# Swaps in a nanobody against ribosomal protein uL29

The target is large ribosomal subunit protein uL29 from Salinispora tropica.

Target sequence: MAAGVKAAELRELSEEELVTKLREAKAELFNLRVQAATGQLDNNRRLQVIRREIARIYTIMRERELGLSAAPTEVTAG

Starting nanobody (VHH) sequence, numbered sequentially like the target: QVQLVESGGGLVQAGGSLRLSCAASGYTSSIEEYGWYRQAPGKERELVAGIDLRINLTYYADSVKGRFTISRDNAKNTVYLQMNSLKPEDTAVYYCAALDPDDFGKVYWGQGTQVTVSS

Predicted structure:
């Protein structure tokens, strides 16, 4: 399998889509951690990939929260 | 060391509800992620739900989305799994898990609580 989802692809997602992606990634990471803890995971490459994806999602969500990047909701209703 | 004790399992009819509890004790102040796993006879242990306390995020396996809710009571240091609309395929031993923040390969487990859903 190729590396995880690239930052450019993640930046195309709405906030709701990013949260969904984060939930999926966290679920996968939890499973991989359990497999690693029980000796069932021989190759932790996927662990590293998913950890990087999670970090990228956090970064994008934080940037949008701070107004540092283009976000779907730029205007506050009065 | 972290100790986890599950409770709330039992026998329930299909369509019913149960709430599982996981009481955490010991050196828990650094634990920021908890979850529930289940294992049916002859199957591998699978994730049911998780909660990341740092960012207040919950996540679920596809098979339980919309039916199960994970939550935390910080005052009691207890994690809950509310299980609604139970199905016979939910029958399993349910385990509480805590993720060690300093040792990625280490997971603390409870002893498990049996949930049996009859049709």
């Amino acid at each position: 399998m190729a590396a995880g989802v690239k930052a450019a692809e993640l930046r195309e997602l709405s906030e709701e889509e990013l949260v969904t992606k984060l939930r999926e990634a966290k679920a996968e990471l939890f499973n991989l951690r359990v497999q690693a803890a029980t000796g069932q995971l021989d190759n932790n490459r996927r662990l590293q990939v998913i950890r990087r994806e999670i970090a990228r999602i956090y970064t994008i969500m934080r940037e949008r929260e701070l107004g540092l990047s283009a976000a779907p909701t730029e205007v506050t209703a009065g | 060391q972290v100790q986890l004790v599950e409770s709330g399992g039992g026998l329930v009819q299909a369509g019913g509800s149960l709430r599982l509890s996981c009481a955490a004790s010991g050196y828990t102040s650094s634990i920021e992620e908890y979850g529930w796993y289940r294992q049916a006879p002859g199957k591998e242990r699978e994730l049911v739900a998780g909660i990341d306390l740092r960012i207040n995020l919950t996540y679920y396996a596809d098979s339980v989305k919309g039916r199960f809710t994970i939550s935390r009571d910080n005052a009691k240091n207890t994690v809950y799994l509310q299980m609604n609309s139970l199905k016979p395929e939910d029958t399993a031993v349910y385990y509480c898990a805590a993720l060690d923040p300093d040792d990625f390969g280490k997971v603390y487990w409870g002893q498990g609580t049996q949930v049996t859903v009859s049709s």

Every structure is predicted, and every effect reflects a model's assessment of the interface rather than a measurement.

## Round 1: Leu57Tyr

Leu57, in the binder's CDR2 loop, rests against target Leu22 and Arg23. Provided Leu57Tyr is present, the binder's hold is predicted to loosen. The variant has no reliable placement on the target, perhaps because a rigid ring fits this spot less well than leucine. The starting design remains the current lead.

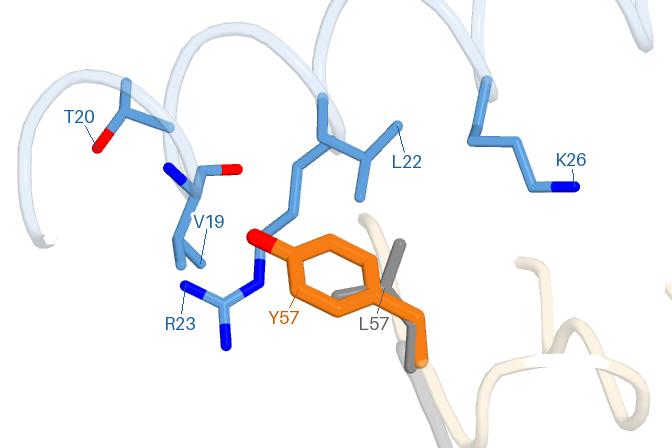
Leu57Tyr overlaid on the earlier pose, with the old side chain gray, the new one orange, and target Val19, Thr20, Leu22, Arg23 and Lys26 blue. These views use one predicted model apiece and draw its polar contacts as dashes; the description keeps to bonds found in a majority of the models.

## Round 2: Gly35Arg

Gly35 in CDR1 only grazes target Phe30. When Gly35Arg is applied, modelled contact with the target should weaken. No convincing complex emerges, possibly because a long, charged side chain finds no room where glycine sits. Gly35 stays.

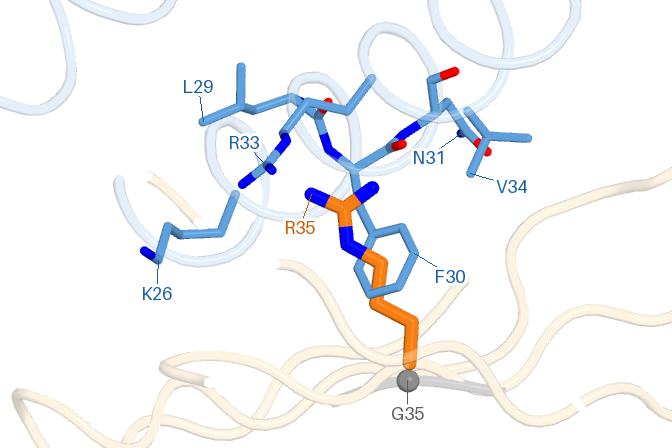
Gly35Arg overlaid on the earlier pose, near target Lys26, Phe30, Arg33 and Val34.

## Round 3: Tyr59Asp

Tyr59 in CDR2 lies along a target helix, over Arg23, Lys26, Ala27 and Phe30. The expected effect of Tyr59Asp on affinity is detrimental. The binding arrangement becomes uncertain. Aspartate might complement the nearby positive charges, but it probably cannot replace the ring's broad surface. The current lead keeps Tyr59.

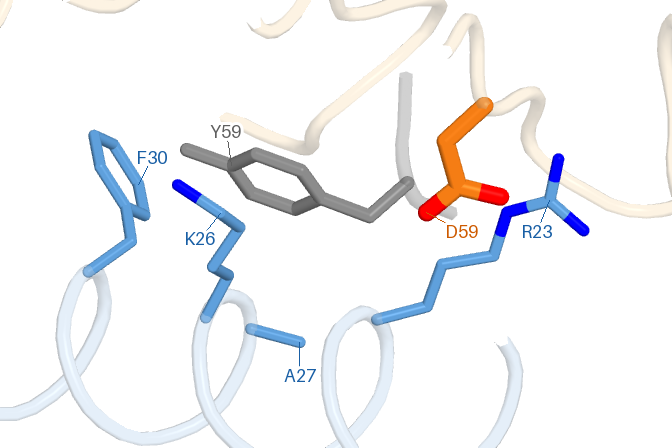
Tyr59Asp beside target Arg23, Lys26, Ala27 and Phe30.

## Round 4: Asp52Val

Asp52 in CDR2 sits against target Lys26, forms a salt bridge with it, and hydrogen-bonds to target Tyr58. With Asp52Val present, the binder's grip is expected to slacken. The model cannot place the variant reliably. Valine likely gives up the polar bonds while offering too little surface in return, and the swap is dropped.

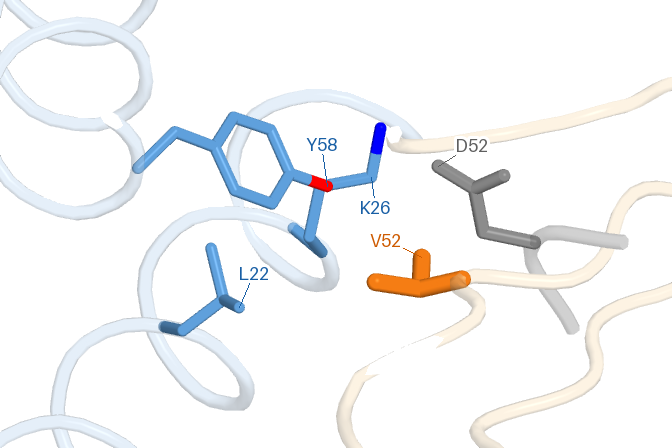
Asp52Val with target Leu22, Lys26 and Tyr58.

## Round 5: Gly35Glu

This swap puts an acid at binder Gly35, on the edge of target Phe30. Once it is applied, predicted binding weakens. No dependable pose results. Since both charges fare poorly here, crowding or burial of a charge is a likelier cause than its sign. Glycine is retained.

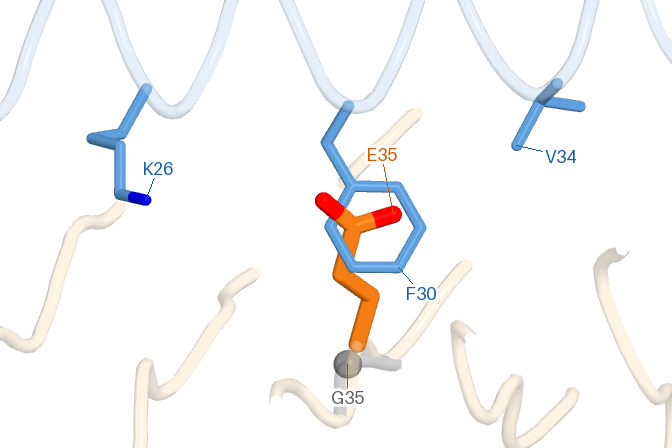
Gly35Glu superposed on the earlier pose, with target Lys26, Phe30 and Val34.

## Round 6: Asp52Arg

Asp52Arg reverses the charge of the binder residue that pairs with target Lys26 and bonds to target Tyr58. Its computed effect on affinity is unfavorable. The new contacts cannot be read with confidence, though repulsion between arginine and Lys26 is a plausible cause. The current lead is unchanged.

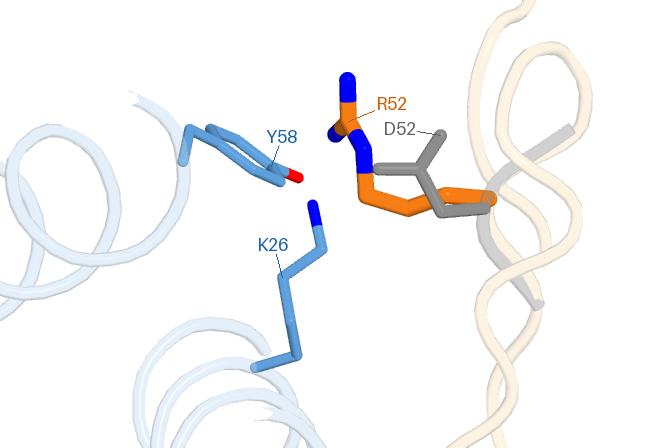
Asp52Arg superposed on the earlier pose, with target Lys26 and Tyr58.

## Round 7: Lys106His

Lys106 in CDR3 makes only glancing contact with target Arg33. Provided histidine takes its place, the hold is predicted to loosen. The variant lacks a well-defined pose, which so faint an original contact does not explain. Lys106 stays.

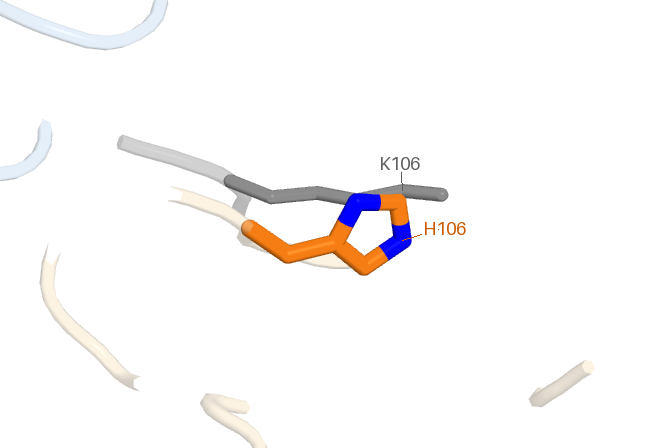
Lys106His overlaid on the earlier pose, with no target residue near enough to draw.

## Round 8: Leu57Asp

Binder Leu57 covers target Leu22 and Arg23. When Leu57Asp is applied, contact is expected to weaken. The model settles on no trustworthy complex. Taken with the tyrosine result, this suggests that the site prefers a medium-sized aliphatic group, even over a possible charge partner for Arg23. The starting design is still the current lead.

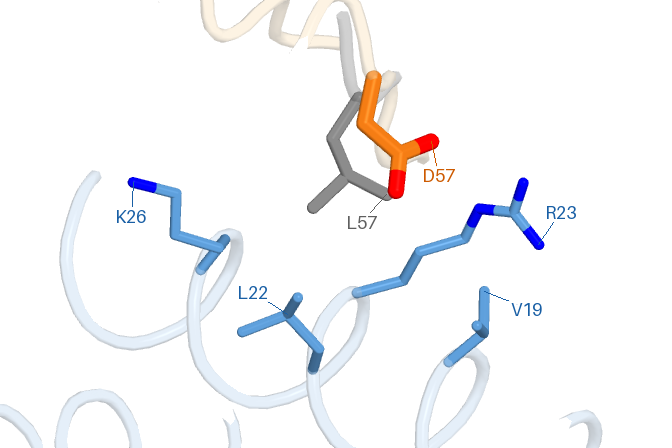
Leu57Asp set on the earlier pose, among target Val19, Leu22, Arg23 and Lys26.

## Round 9: Asp52Trp

Asp52Trp puts a large aromatic ring in place of the binder's acid that bonds to target Lys26 and Tyr58. The predicted effect on affinity is beneficial. Trp52 loses the salt bridge and hydrogen bond but presses against both residues, and binder Arg54 now also leans on Tyr58. The broad indole probably repays the lost bonds with packing that valine cannot supply, while avoiding arginine's positive charge. This variant becomes the current lead.

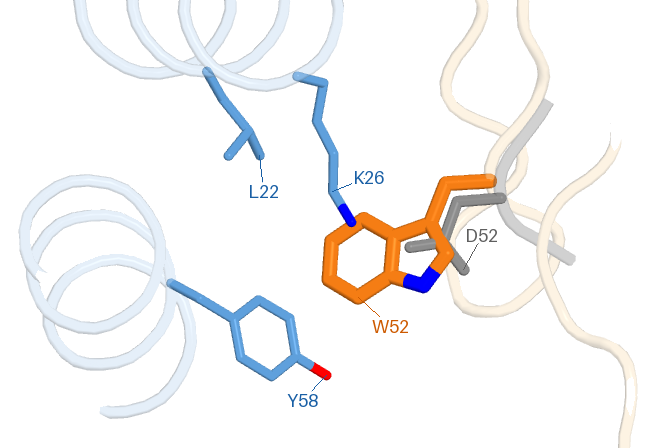
Asp52Trp with target Leu22, Lys26 and Tyr58.

## Round 10: Gly105Asn

Gly105 in CDR3 just brushes target Ala37. With Gly105Asn present, the modelled hold tightens greatly. Asn105 makes only light contact with target Ala36 and Ala37, too little to explain so large a gain. One possibility is that replacing a flexible glycine steadies the loop. The current lead now carries Asp52Trp + Gly105Asn.

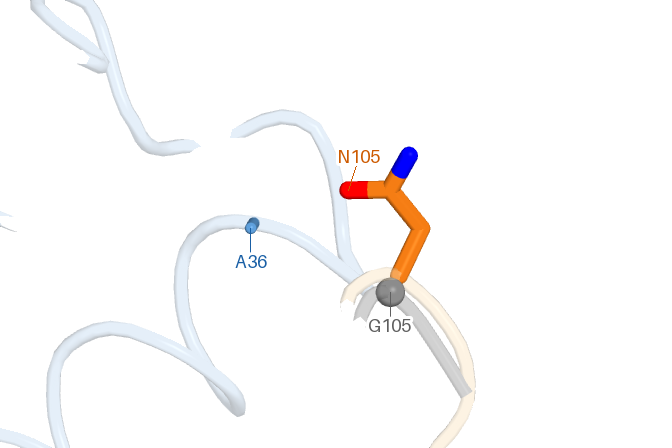
Gly105Asn next to target Ala36.

## Round 11: Trp52Glu

Binder Trp52 lies against target Lys26 and Tyr58. When Trp52Glu is applied, predicted contact weakens. Glu52 still touches Lys26 and hydrogen-bonds to Tyr58, but shows no salt bridge. Broad aromatic packing appears to be worth more here than a polar bond, and Trp52 is kept.

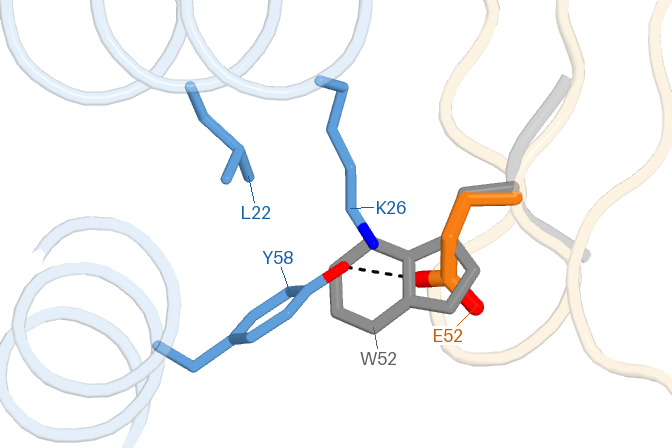
Trp52Glu with target Leu22, Lys26 and Tyr58.

## Round 12: Leu99Thr

Leu99 in CDR3 nestles against target Phe30 and Arg33. The expected effect of Leu99Thr on affinity is strongly detrimental. Thr99 reaches the same residues, and binder Trp52 picks up target Leu22. However, the binder's framework Leu47 leaves Phe30, and its Phe104 and Lys106 lose their backbone hydrogen bonds to Arg33. Leucine's nonpolar bulk may support this whole region, and it stays.

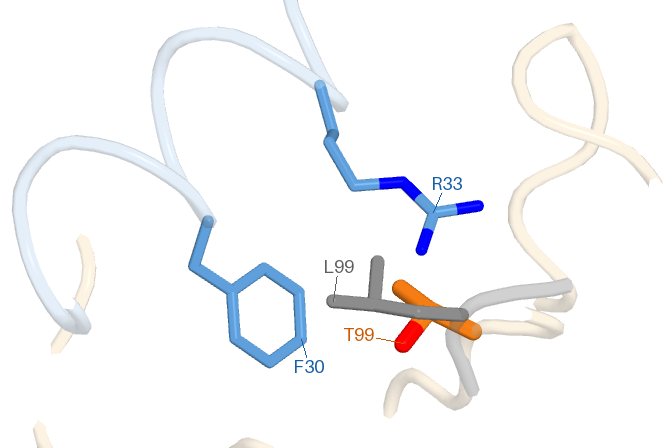
Leu99Thr against target Phe30 and Arg33.

## Round 13: Asp100Ile

Asp100 in CDR3 hydrogen-bonds through its backbone to target Arg33. Provided Asp100Ile is present, the hold is predicted to loosen sharply. Ile100 has no lasting contact with the target, and binder Asp103 and Lys106 also lose their backbone bonds to Arg33, although Trp52 gains target Leu22. Aspartate may help shape the loop, which would let a side-chain swap disrupt bonds made by the backbone. Asp100 is retained.

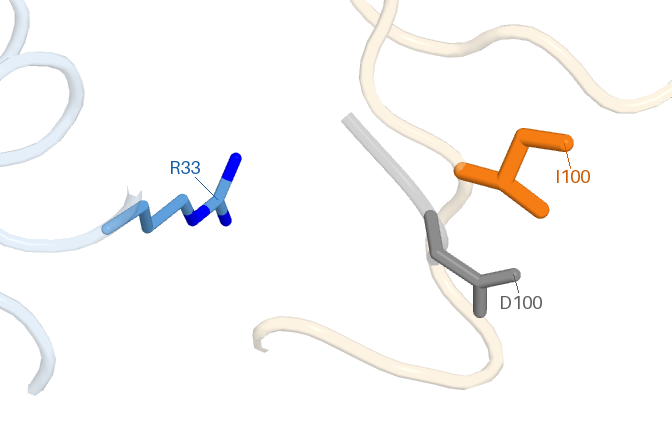
Asp100Ile near target Arg33.

## Round 14: Tyr59Lys

Tyr59Lys replaces the binder ring that lies over the target helix around Arg23, Lys26 and Ala27. Once it is applied, computed binding weakens severely. No credible pose remains. Lysine brings positive charge to an already positive patch, but aspartate also fares poorly, so loss of the ring is the likely common cause. Tyr59 stays.

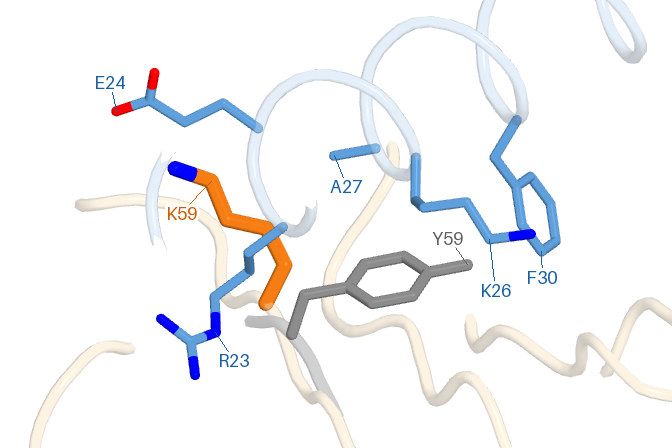
Tyr59Lys with target Arg23, Glu24, Lys26, Ala27 and Phe30.

## Round 15: Tyr34Gly

Tyr34 in CDR1 has only marginal contact with target Phe30. The modelled effect of Tyr34Gly on affinity is very unfavorable. Gly34 still skims Phe30, but other binder residues shift. Glu33 stops packing against target Lys26 and gains a salt bridge to Arg33, Trp52 picks up target Ala27 and Phe30, and both Trp52 and Arg54 leave target Tyr58. Tyrosine probably braces the binding loops from within the nanobody, and the current lead keeps it.

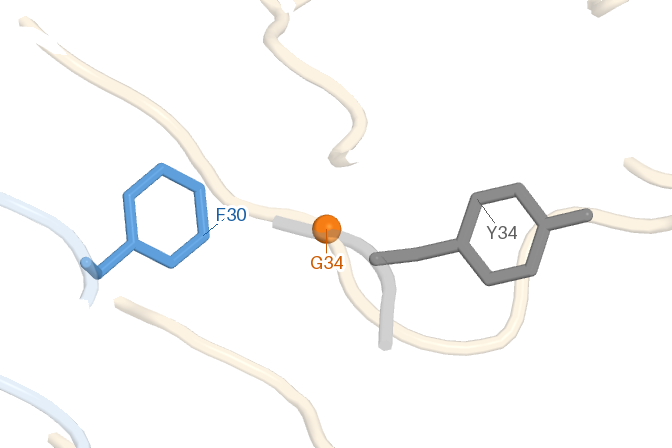
Tyr34Gly beside target Phe30.

## Round 16: Lys106Arg

In the current lead, the backbone of Lys106 hydrogen-bonds to target Arg33. With Lys106Arg present, the binder's grip is expected to stay about the same. Arg106 preserves that bond. A similarly long, positive side chain seems to be tolerated where histidine, tried in the starting design, is not. The swap is not carried forward.

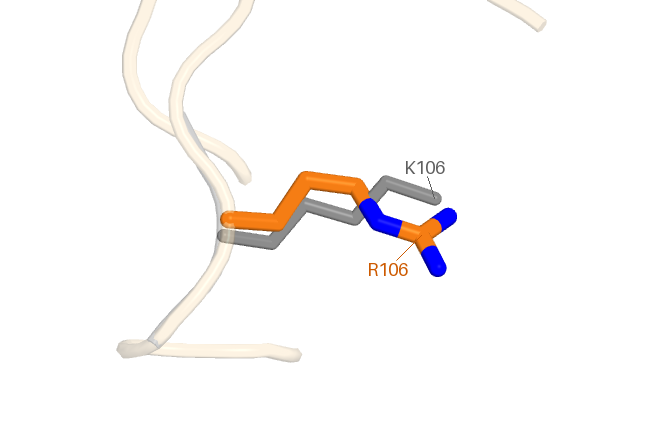
Lys106Arg, with no target residue close enough to appear.

## Round 17: Arg54Thr

Arg54 in CDR2 leans on target Tyr58. When Arg54Thr is applied, modelled contact should weaken. Thr54 scarcely reaches the ring, while binder Trp52 adds a contact with target Leu22. Threonine is probably too short to cover Tyr58 as arginine does. Arg54 stays.

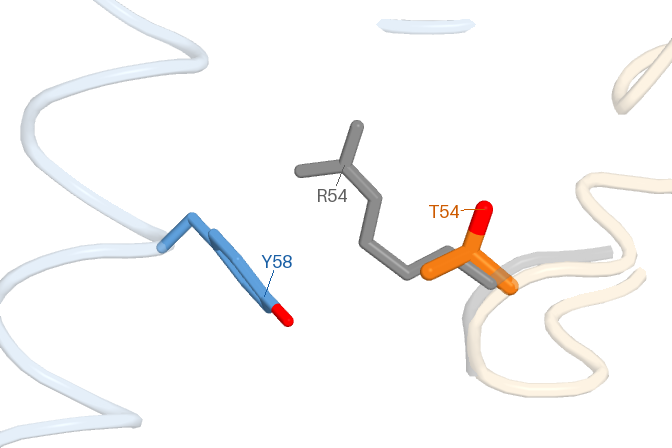
Arg54Thr next to target Tyr58.

## Round 18: Phe104Leu

Phe104 in CDR3 rests on target Arg33 and Arg51, and its backbone hydrogen-bonds to Arg33. The predicted effect of Phe104Leu on affinity is beneficial. Leu104 keeps these interactions and also meets target Leu47, regaining a contact seen in the starting design. A smaller, branched side chain may settle among these helical residues more easily than a flat ring. The swap joins the current lead.

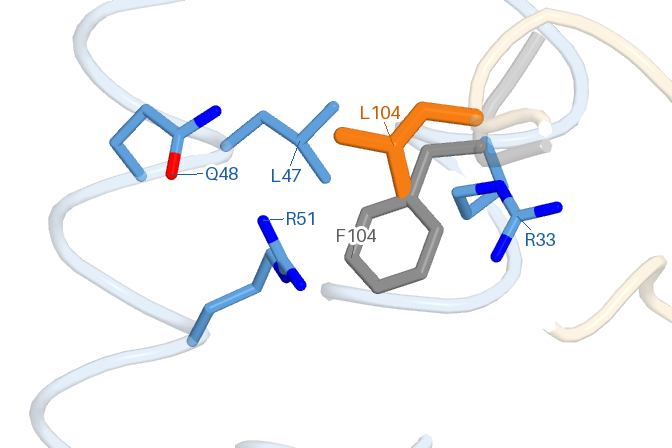
Phe104Leu among target Arg33, Leu47, Gln48 and Arg51.

## Round 19: Arg54Gly

Arg54Gly removes a binder side chain that lies against target Tyr58. Provided this swap is present, the hold is predicted to loosen greatly. Gly54 makes no persistent target contact. Binder Trp52 also leaves Tyr58 and touches target Ala27, while binder Tyr59 loses target Lys26. Together with the threonine result, this suggests that a long side chain here helps seat CDR2. Arg54 is kept.

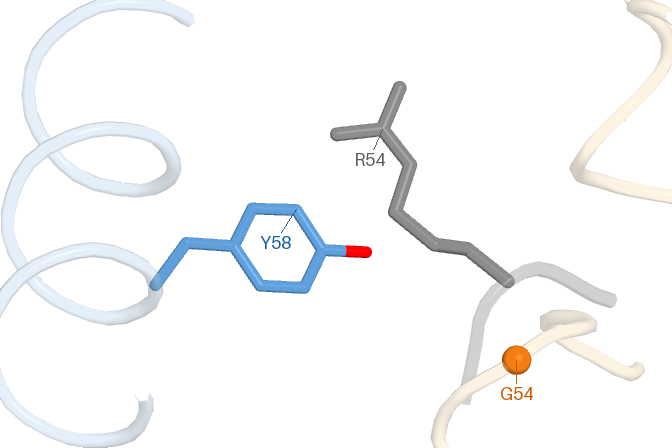
Arg54Gly near target Tyr58.

## The resulting design

The best design carries Asp52Trp + Phe104Leu + Gly105Asn. It is predicted to bind far better than the starting nanobody, and its interface is modelled with confidence.

Final sequence: QVQLVESGGGLVQAGGSLRLSCAASGYTSSIEEYGWYRQAPGKERELVAGIWLRINLTYYADSVKGRFTISRDNAKNTVYLQMNSLKPEDTAVYYCAALDPDDLNKVYWGQGTQVTVSS

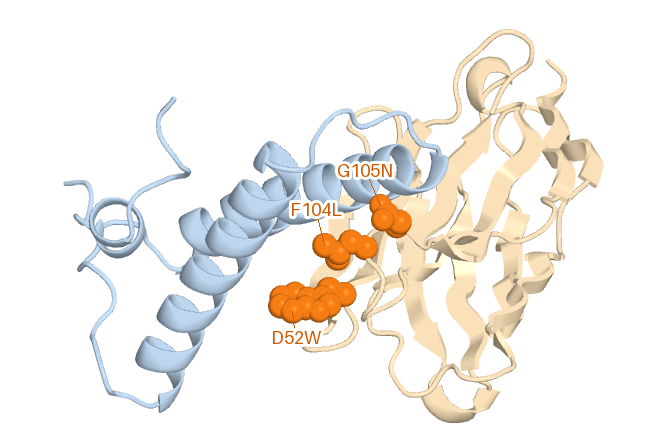
The whole final complex, with the target pale blue, the binder pale orange, and the side chains from Asp52Trp + Phe104Leu + Gly105Asn as orange spheres.

## What this target wants from a binder

Around target Leu22, Arg23, Lys26 and Tyr58, the predictions favor broad packing from CDR2 over simple charge matching. That means tryptophan at binder position 52, a long side chain such as arginine at 54, leucine at 57 and the tyrosine ring at 59.

Target Arg33 is the focus of CDR3, drawing hydrogen bonds from the backbones of binder Asp100, Asp103, Leu104 and Lys106. Here the predictions favor leucine at 99 and 104, aspartate at 100, and lysine or arginine at 106. Asparagine at 105 gives the largest predicted gain, possibly through loop shape.

Target Phe30 and Val34 form a nonpolar patch met by the binder's framework Tyr37, Leu47 and Trp109, though no swap tests those positions. Nearby, the predictions favor keeping binder Tyr34 and Gly35, however lightly they touch the target.

The models disfavor charged side chains at binder positions 35 and 59, tyrosine or aspartate at 57, valine or arginine at 52, isoleucine at 100, histidine at 106, and smaller residues at 34, 54 and 99. Several of the largest predicted losses come with changed contacts beyond the swapped residue, so a side chain's support for its neighbors may matter as much as what it touches directly.